# Mutations in a nanobody designed against a gluconate 2-dehydrogenase subunit 3 family protein

The target is a gluconate 2-dehydrogenase subunit 3 family protein from Pseudomonadota.

Target sequence: MSNEPLTALECSVLDRLADTLIPPARDAICASQAGVSGPLLVQAETYAPDLPGRLRAVVSEATGIEPAAALTALKLRDSAAYDAFCETIAAIYFLSPQVRATIGFAGREPKPARVEVSDLEDLLMPVLEAGFAPRAV

Starting nanobody, numbered sequentially along the chain: QVQLVESGGGLVQAGGSLRLSCVVSGSVSNIIFMGWYRQAPGKQRELVAAIIFFRGTYYVDSVKGRFTISKDNAKKTVYLQMNSLKPEDTADYFCNLRALSLGLEAVWGQGTQVTVSS

A model of the two together, with the target as the first chain:
């Protein structure tokens, strides 16, 4: 079914695509290390149950293809779908507490006990619920 | 090369307002984070406000209700409207962005000083 959890192979392809978009950097972990195909995807699905199907549509066309080439081809044939995929990956990525700590959300120390994860999730929810994400900032 | 240039800082009396601007120049695409940080003397840099990729905004508790972050995509500019300023808001304010086209490495501006007198 289109909204079944991604298979291990599909997660592997997704991670390779996502890591091409968000590679490791001095002050940022890559997308796969953040867990975009794992725990963060599960979390995102609670807000957007059709997310596995939307990601699978991109993943299936990229299977067996070098990730950068697959992303380039997607952008050329459907730039709106490419932007939505990038936006979706970024939205999932920013669910990570490790990623949020890296960018300096006031929570590297225990003071965000009153600033709950739900505050950040509220900021992300419209992107996840709308299906394809709003336009880039 | 992507560059960020801040402006709009200055000296202001407590209770006053300032609007900071951060102009983005150069080629950048898929910006997912735009933020304002501040650093007071002897303190670490802290995130003050951010726009996260979609319409979400973040504010540190000490500025909620007083500061507003916004953007103007046509001018490639991010703003921080600072109202009801307090002496404890005195700091260097830095603009920051992260974009997928840059591999999410932070790009920083040079900073603009805000001094709030009592």
């Amino acid at each position: 079914m289109s909204n079944e959890p991604l298979t291990a192979l599909e997660c592997s392809v997704l991670d390779r695509l996502a890591d091409t978009l968000i590679p490791p950097a001095r002050d940022a972990i890559c997308a796969s290390q953040a867990g975009v195909s794992g725990p963060l995807l599960v979390q995102a699905e609670t807000y957007a149950p059709d997310l596995p199907g939307r990601l699978r549509a991109v993943v299936s066309e990229a299977t067996g293809i070098e990730p950068a080439a697959a992303l380039t081809a997607l952008k050329l044939r459907d730039s709106a779908a490419y932007d939505a995929f990038c936006e979706t990956i970024a939205a999932i990525y920013f669910l990570s507490p490790q990623v949020r700590a890296t960018i300096g959300f006031a929570g590297r120390e225990p003071k965000p006990a009153r600033v709950e994860v739900s505050d950040l999730e509220d900021l992300l929810m419209p992107v996840l619920e709308a299906g394809f994400a709003p336009r880039a900032v | 090369q992507v560059q960020l240039v801040e402006s709009g800082g200055g000296l202001v009396q407590a209770g006053g307002s300032l609007r900071l601007s951060c102009v983005v120049s150069g080629s950048v695409s898929n910006i997912i984070f735009m933020g304002w940080y501040r650093q007071a003397p002897g303190k670490q840099r802290e995130l003050v406000a951010a726009i996260i990729f979609f319409r979400g905004t973040y504010y540190v508790d000490s500025v909620k209700g007083r500061f507003t972050i916004s953007k103007d995509n046509a001018k490639k500019t991010v703003y921080l409207q600072m109202n009801s300023l307090k002496p404890e808001d005195t700091a260097d304010y830095f603009c920051n962005l992260r974009a997928l086209s840059l591999g999410l490495e932070a790009v920083w501006g040079q900073g603009t000083q805000v001094t709030v007198s009592s």

All structures and binding effects described here are computed predictions, and none has been measured.

## Phe53 to Leu, Thr57 to Tyr and Arg98 to Tyr

Mutating nanobody Phe53 to Leu and Thr57 to Tyr in CDR2, with Arg98 to Tyr in CDR3, is predicted to be damaging. The candidate redistributes aromatic rings and removes a positive charge, but neither it nor the starting nanobody is placed reliably on the target, so contacts offer no explanation. The starting nanobody remains the parent sequence.

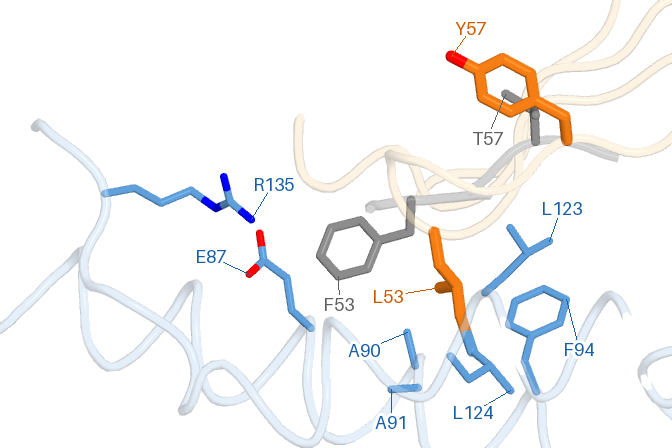
Nanobody Phe53 to Leu and Thr57 to Tyr, with old side chains gray, new ones orange, and target residues including Glu87, Phe94 and Leu124 blue. Here and below, any dashes link polar atoms that lie close in one sampled model; a bond that most other predictions lack is treated as absent in the text.

## Phe33 to Ile and Arg98 to Ser

Phe33 to Ile in CDR1, combined with Arg98 to Ser, is expected to hurt. Both side chains become smaller, losing a ring and a charge respectively. The binding orientation is still too uncertain to interpret, and neither mutation is kept.

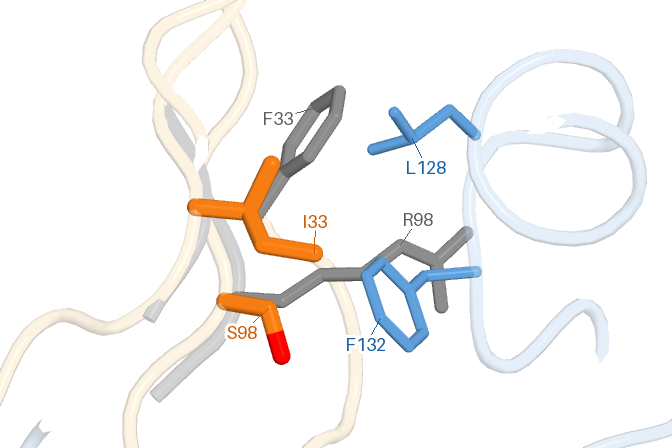
Phe33 to Ile and Arg98 to Ser with target Leu128 and Phe132, the parent superimposed on the new pose.

## Gly103 to Leu

Gly103 to Leu in CDR3 is predicted to weaken binding. Leucine adds bulk and restricts the backbone more than glycine does, but without a dependable model of the complex the cause stays open. The parent sequence is unchanged.

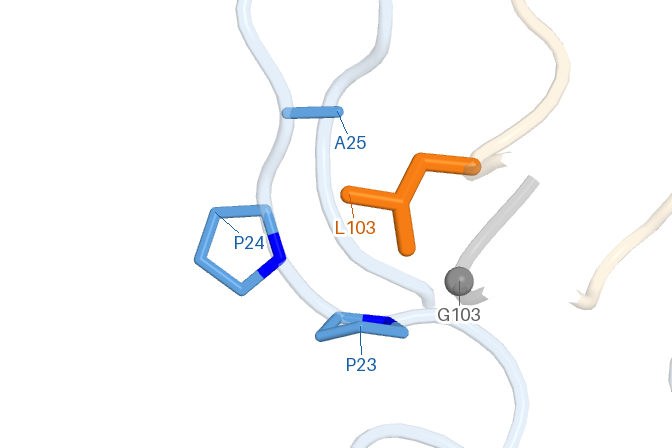
Gly103 to Leu with target Pro23, Pro24 and Ala25.

## Gly56 to Met and Leu100 to Ile

With Gly56 to Met in CDR2 and Leu100 to Ile in CDR3, the modelled interface improves greatly. The nanobody now adopts a credible orientation, with Met56 against target Leu123 and Pro126, and Ile100 against target Leu21 and Cys86. The long methionine and branched isoleucine plausibly anchor two loops on separate nonpolar patches, although their contributions cannot be separated. This candidate becomes the parent sequence.

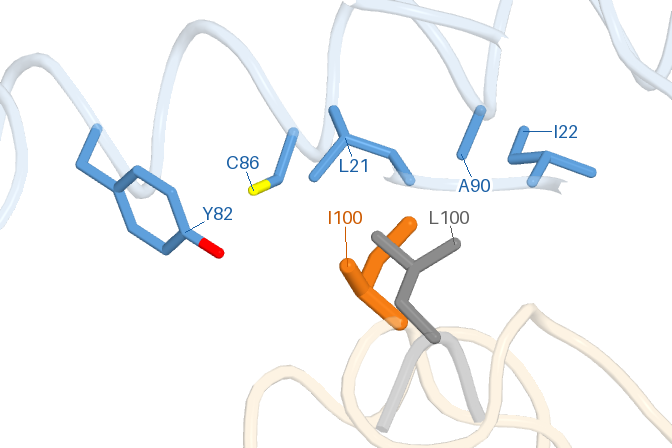
Leu100 to Ile with target residues including Leu21, Ile22 and Cys86.

## Phe54 to Trp

Phe54 to Trp in CDR2 is predicted to be advantageous. Tryptophan offers a larger aromatic surface and a hydrogen-bond donor, yet neither side chain makes a persistent contact with the target in this orientation. The contacts therefore leave the gain unexplained. Trp54 is carried forward.

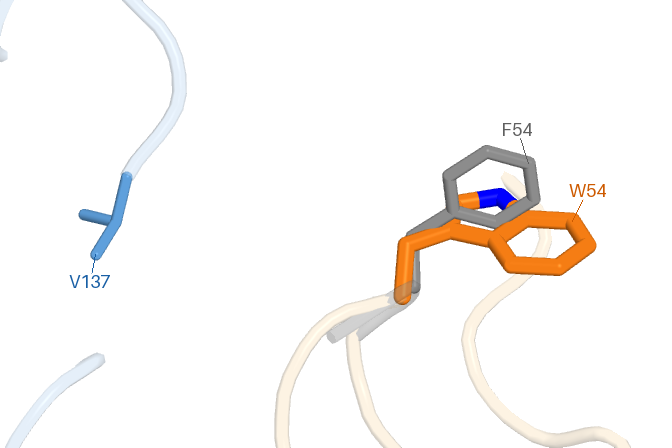
Phe54 to Trp with target Val137.

## Arg55 to Gly

Changing Arg55 to Gly is predicted to destabilize the complex severely. Arg55 only grazes target Val127, and glycine makes no lasting contact, but the neighbouring nanobody Met56 also loses its packing against Val127. The penalty may thus be indirect, with glycine loosening CDR2 as the loop is arranged in this parent. Arg55 is retained.

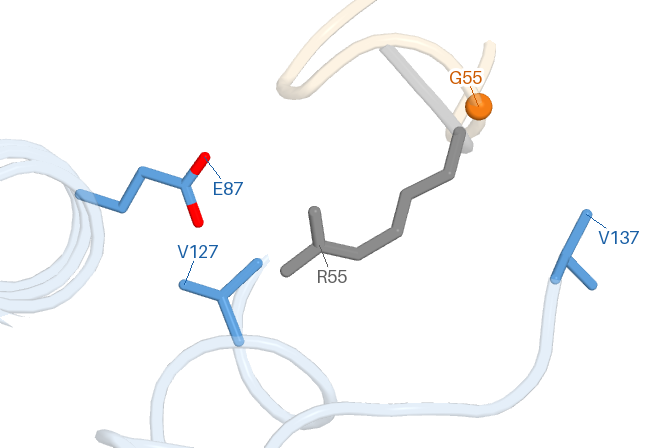
Arg55 to Gly with target Glu87, Val127 and Val137.

## Phe53 to Pro and Gly in place of Met56

When Phe53 to Pro accompanies Met56 to Gly, the modelled interface deteriorates sharply. In the parent, Phe53 lies against target Glu87, Ala90, Ala91, Leu124 and Val127, while Met56 covers target Leu123, Pro126 and Val127. Neither replacement holds a contact. The nanobody shifts and its Ile100 reaches target Ile22, apparently too little compensation for the lost CDR2 packing. The pair is discarded.

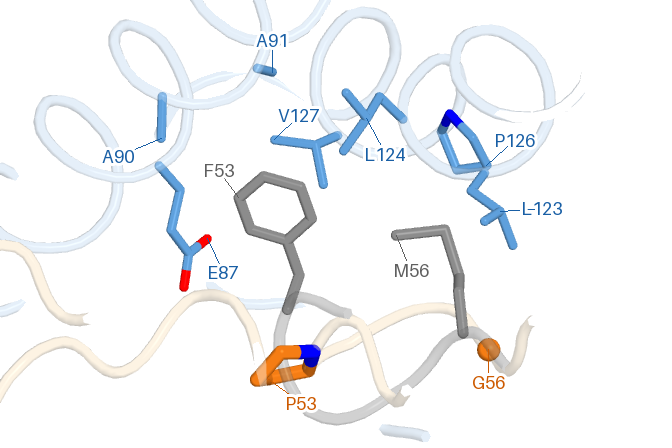
Phe53 to Pro and Met56 to Gly with target residues including Ala90, Leu123 and Val127.

## Arg55 to His, Ile100 to Gln and Leu104 to His

Arg55 to His, Ile100 to Gln and Leu104 to His are together expected to hurt badly. His55 brushes target Pro126 instead of Val127. Gln100 keeps target Leu21 but loses Cys86, while His104 keeps target Ile22 and Tyr93, adds a hydrogen bond to Tyr93 and loses Phe94.

Elsewhere, nanobody Glu105 gains a hydrogen bond to the target Arg26 backbone, but nanobody Asn30 loses its bond to target Asp83, and nanobody Ile32 leaves target Ala90. New polar contacts seem a poor exchange for hydrophobic packing here, though no single mutation can be blamed. None is kept.

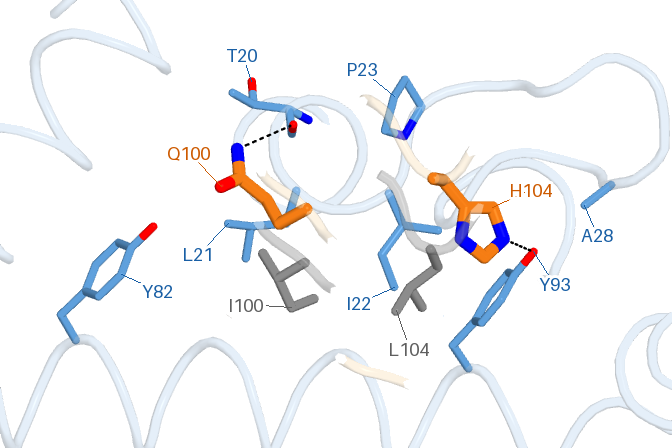
Leu104 to His and Ile100 to Gln with target residues including Leu21, Ile22 and Tyr93.

## Gly103 to Leu in the updated parent

Gly103 to Leu, now in a parent with a defined orientation, is predicted to be highly damaging. Glycine skims target Leu21, Ile22 and Pro23, whereas leucine rests against Pro23 and the nanobody moves. Its Phe53 exchanges target Val127 for Leu123, its Met56 exchanges target Pro126 for Asp119, and its Tyr37 loses target Ile103. Bulk at this close approach probably displaces the rest of the interface. Gly103 stays.

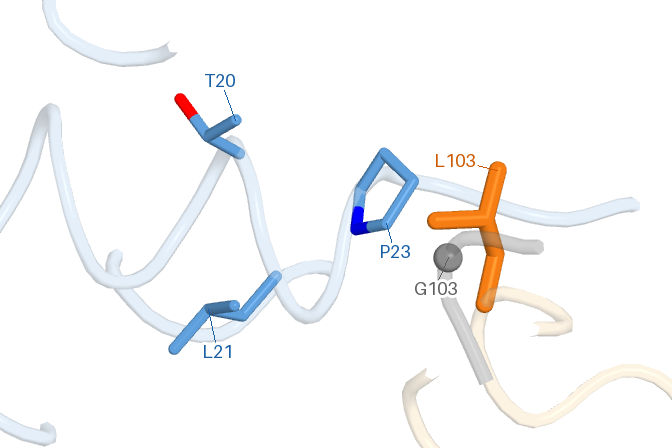
Gly103 to Leu with target Thr20, Leu21 and Pro23.

## Leu104 to Val

Shortening Leu104 to Val in CDR3 is predicted to weaken binding. Leucine spans target Ile22, Tyr93 and Phe94, while valine reaches only Ile22. Nanobody Tyr58 gains a hydrogen bond to the target Ala106 backbone, but Met56 loses target Val127. Position 104 appears to need reach as well as hydrophobicity, and the parent keeps its leucine.

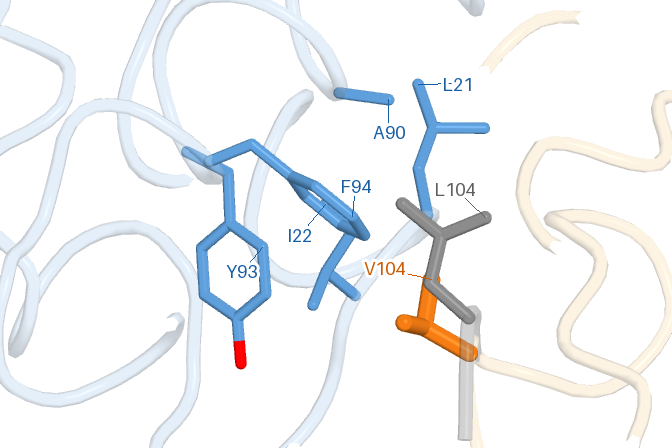
Leu104 to Val with target residues including Ile22, Tyr93 and Phe94.

## Phe53 to Arg

The Phe53 to Arg mutation is predicted to destabilize the complex markedly. The ring's packing against target Glu87, Ala90, Ala91, Leu124 and Val127 gives way to glancing contacts with Glu87, Leu123 and Val127. Arginine forms no salt bridge with Glu87, and its charge probably suits this largely nonpolar patch poorly. Although nanobody Ile100 gains target Ile22, the candidate is dropped.

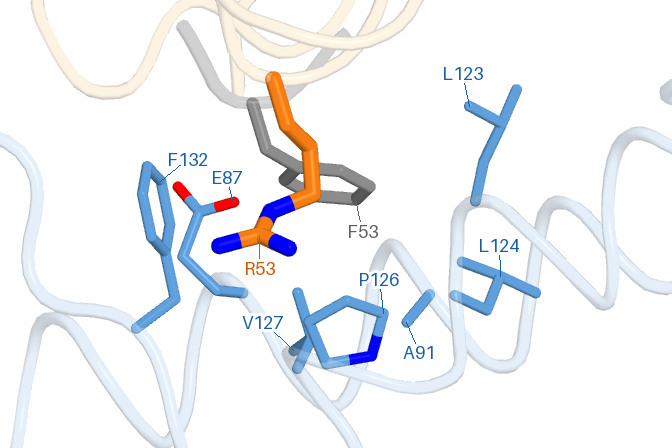
Phe53 to Arg with target residues including Glu87, Leu124 and Val127.

## Asn30 to Ser, Phe53 to Leu and Arg98 to Leu

Combining Asn30 to Ser, Phe53 to Leu and Arg98 to Leu is expected to hurt greatly. In the parent, Asn30 hydrogen-bonds to target Asp83, Phe53 covers the patch around target Ala90, and Arg98 forms a salt bridge with target Asp27 while lying against Ile103. The candidate can no longer be positioned reliably, perhaps because anchors in all three loops change at once. The parent sequence stands.

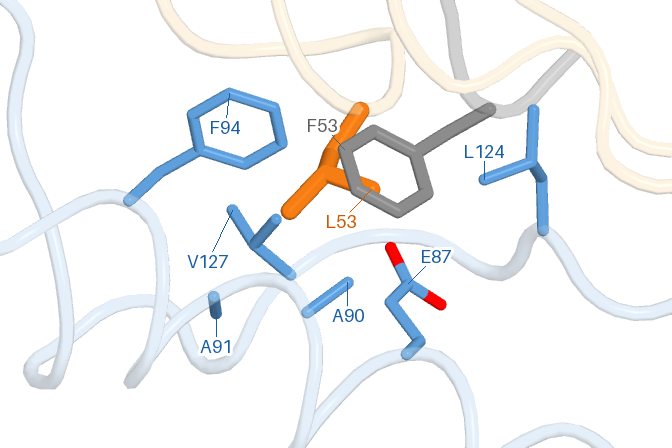
Phe53 to Leu with target residues including Ala90, Ala91 and Val127.

## Ile32 to Val, Phe53 to Pro and Arg55 to Gly

Together, Ile32 to Val, Phe53 to Pro and Arg55 to Gly are predicted to strengthen binding. Val32 keeps target Ala90 and Phe94 but releases Glu87. Pro53 sits on target Ala90, Ala91 and Phe94, giving up Glu87, Leu124 and Val127, and Gly55 makes no stable contact. The nanobody repositions, so that its Asn30 meets target Cys86, its Phe33 meets target Phe94, and its Trp54 meets target Tyr47. Nanobody Met56 leaves target Leu123 and Pro126, and Tyr37 loses its packing against target Ile103.

Pro53 and Gly55 each appear in an earlier candidate predicted to be very damaging, so context evidently matters. The smaller side chains may jointly permit an orientation that brings Trp54 onto the target. All three mutations enter the parent sequence.

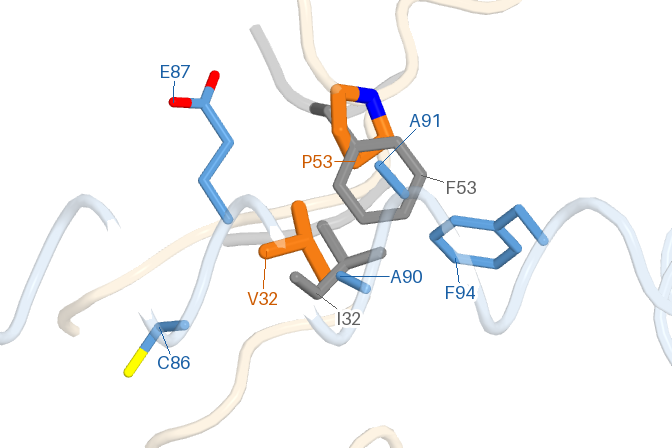
Phe53 to Pro and Ile32 to Val with target residues including Ala90, Ala91 and Phe94, the parent superimposed on the new pose.

## Trp54 to Phe and Tyr58 to Phe

With Trp54 to Phe and Tyr58 to Phe, the modelled interface deteriorates. Trp54 now nestles among target Tyr47, Leu51, Glu87, Thr88, Ala91 and Phe132, with its backbone hydrogen-bonded to Glu87. In the shifted candidate, Phe54 retains only Ala91. Phe58 keeps target Phe105 and adds Arg108 but, lacking tyrosine's hydroxyl, loses the bond to the target Ala106 backbone. Either loss could contribute, and neither mutation is adopted.

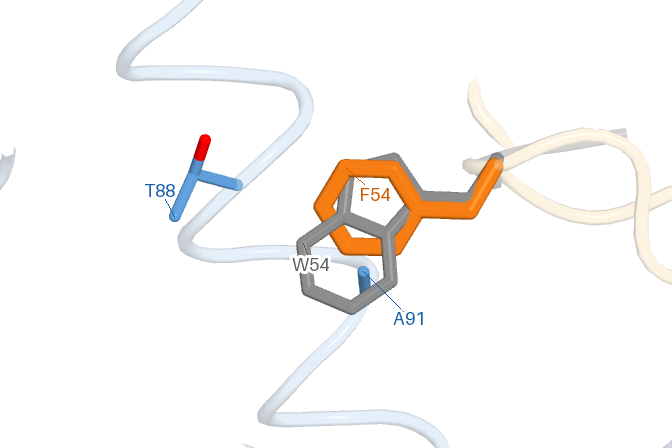
Trp54 to Phe with target Thr88 and Ala91, the parent superimposed on the new pose.

## Gly55 to Tyr, Tyr58 to Asp and Ala106 to Met

The nanobody mutations Gly55 to Tyr, Tyr58 to Asp and Ala106 to Met are predicted to be damaging. Tyr55 finds new contacts with target Tyr47, Leu95 and Pro110. Asp58 keeps target Phe105 but loses the backbone hydrogen bond, and Met106 merely brushes target Thr102 where alanine brushed Asp27.

As the nanobody shifts, its Ala50 gains target Phe105, while its Phe33, Pro53 and Trp54 lose target Phe105, Phe94 and Tyr47, respectively. The new packing seems to come at the expense of established contacts. The parent sequence is retained.

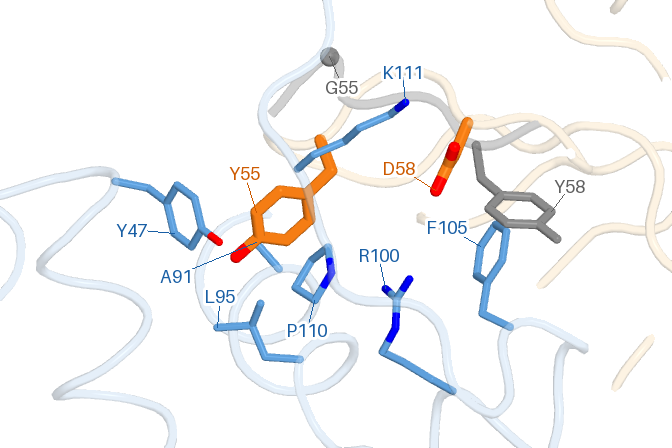
Tyr58 to Asp and Gly55 to Tyr with target residues including Tyr47, Leu95 and Phe105, the parent superimposed on the new pose.

## Val32 to Ile, Trp54 to Phe and Met56 to Gly

Reverting Val32 to Ile, Trp54 to Phe and Met56 to Gly is expected to hurt. Position 32 keeps the same partners, and neither residue at 56 holds a contact. Phe54 retains target Glu87 and Thr88 but trades tryptophan's other partners for Val127 and Leu128. The orientation changes, breaking the salt bridge from Arg98 to target Asp27 and separating Asn30 from target Cys86 and Ile100 from target Ile22. The smaller ring at 54 is a plausible but unisolated cause. The reversions are not kept.

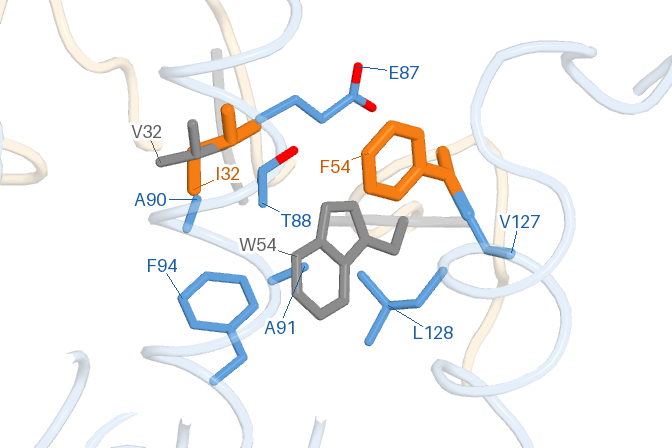
Trp54 to Phe and Val32 to Ile with target residues including Glu87, Thr88 and Phe94.

## Phe33 to His, Tyr58 to Asn and Arg98 to Lys

Phe33 to His, Tyr58 to Asn and Arg98 to Lys are jointly predicted to weaken binding substantially. His33 keeps target Ile103 but loses Phe94 and Phe105. Asn58 still meets target Phe105 without bonding to the Ala106 backbone, and Lys98, despite its charge, does not sustain the salt bridge with target Asp27. The nanobody shifts, its Ile100 and Leu104 losing target Ile22 and Tyr93, respectively. Both aromatic surface and arginine's geometry may matter, and the candidate is discarded.

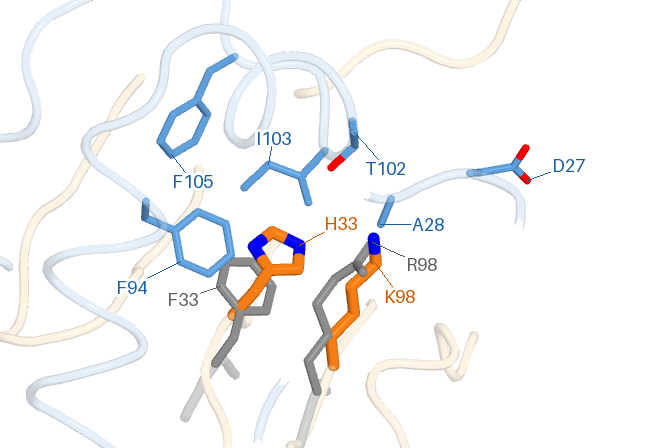
Phe33 to His and Arg98 to Lys with target residues including Asp27, Phe94 and Phe105.

## The resulting design

The best candidate overall carries Ile32 to Val, Phe53 to Pro, Phe54 to Trp, Arg55 to Gly, Gly56 to Met and Leu100 to Ile. Its interface is modelled with confidence and is predicted to be a large improvement on the start.

Final sequence: QVQLVESGGGLVQAGGSLRLSCVVSGSVSNIVFMGWYRQAPGKQRELVAAIIPWGMTYYVDSVKGRFTISKDNAKKTVYLQMNSLKPEDTADYFCNLRAISLGLEAVWGQGTQVTVSS

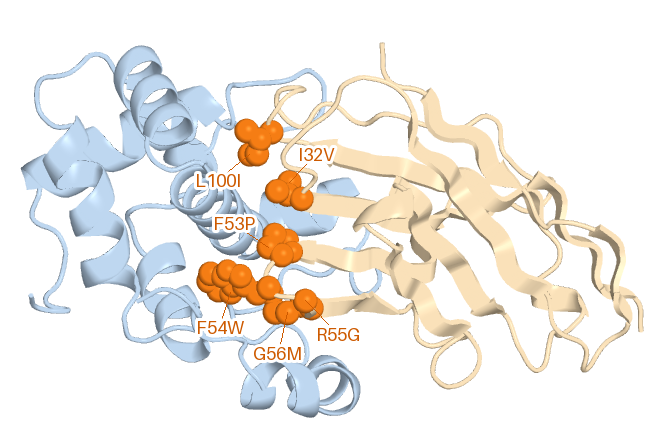
The final complex, with the target pale blue, the nanobody pale orange and side chains that differ from the start as orange spheres.

The predictions favor a mainly hydrophobic interface. Compact Val32 and Pro53 fit the target helix around Ala90 and Phe94, in a combination with Gly55 that appears to let the large Trp54 ring engage target Tyr47, Leu51 and Phe132. Aromatic Phe33 and Tyr58, supported by nanobody Leu47 and Ile52, surround target Phe105. In CDR3, aliphatic Ile100 and Leu104 cover target Leu21, Ile22, Cys86 and Tyr93.

The favored polar contacts are the salt bridge from Arg98 to target Asp27, and hydrogen bonds from Asn30 to target Asp83 and from Tyr37 and Tyr58 to the target backbone at Ile103 and Ala106.

Single mutations argue against bulk at nanobody position 103, a shorter side chain at 104, and arginine at 53, although these results precede the final orientation. Combined mutations suggest avoiding polar replacements at 33, 100 and 104, a smaller ring at 54, and loss of Tyr58 or Arg98. The predictions favor Pro53 and Gly55 only together with Val32, so these positions are best evaluated as a group.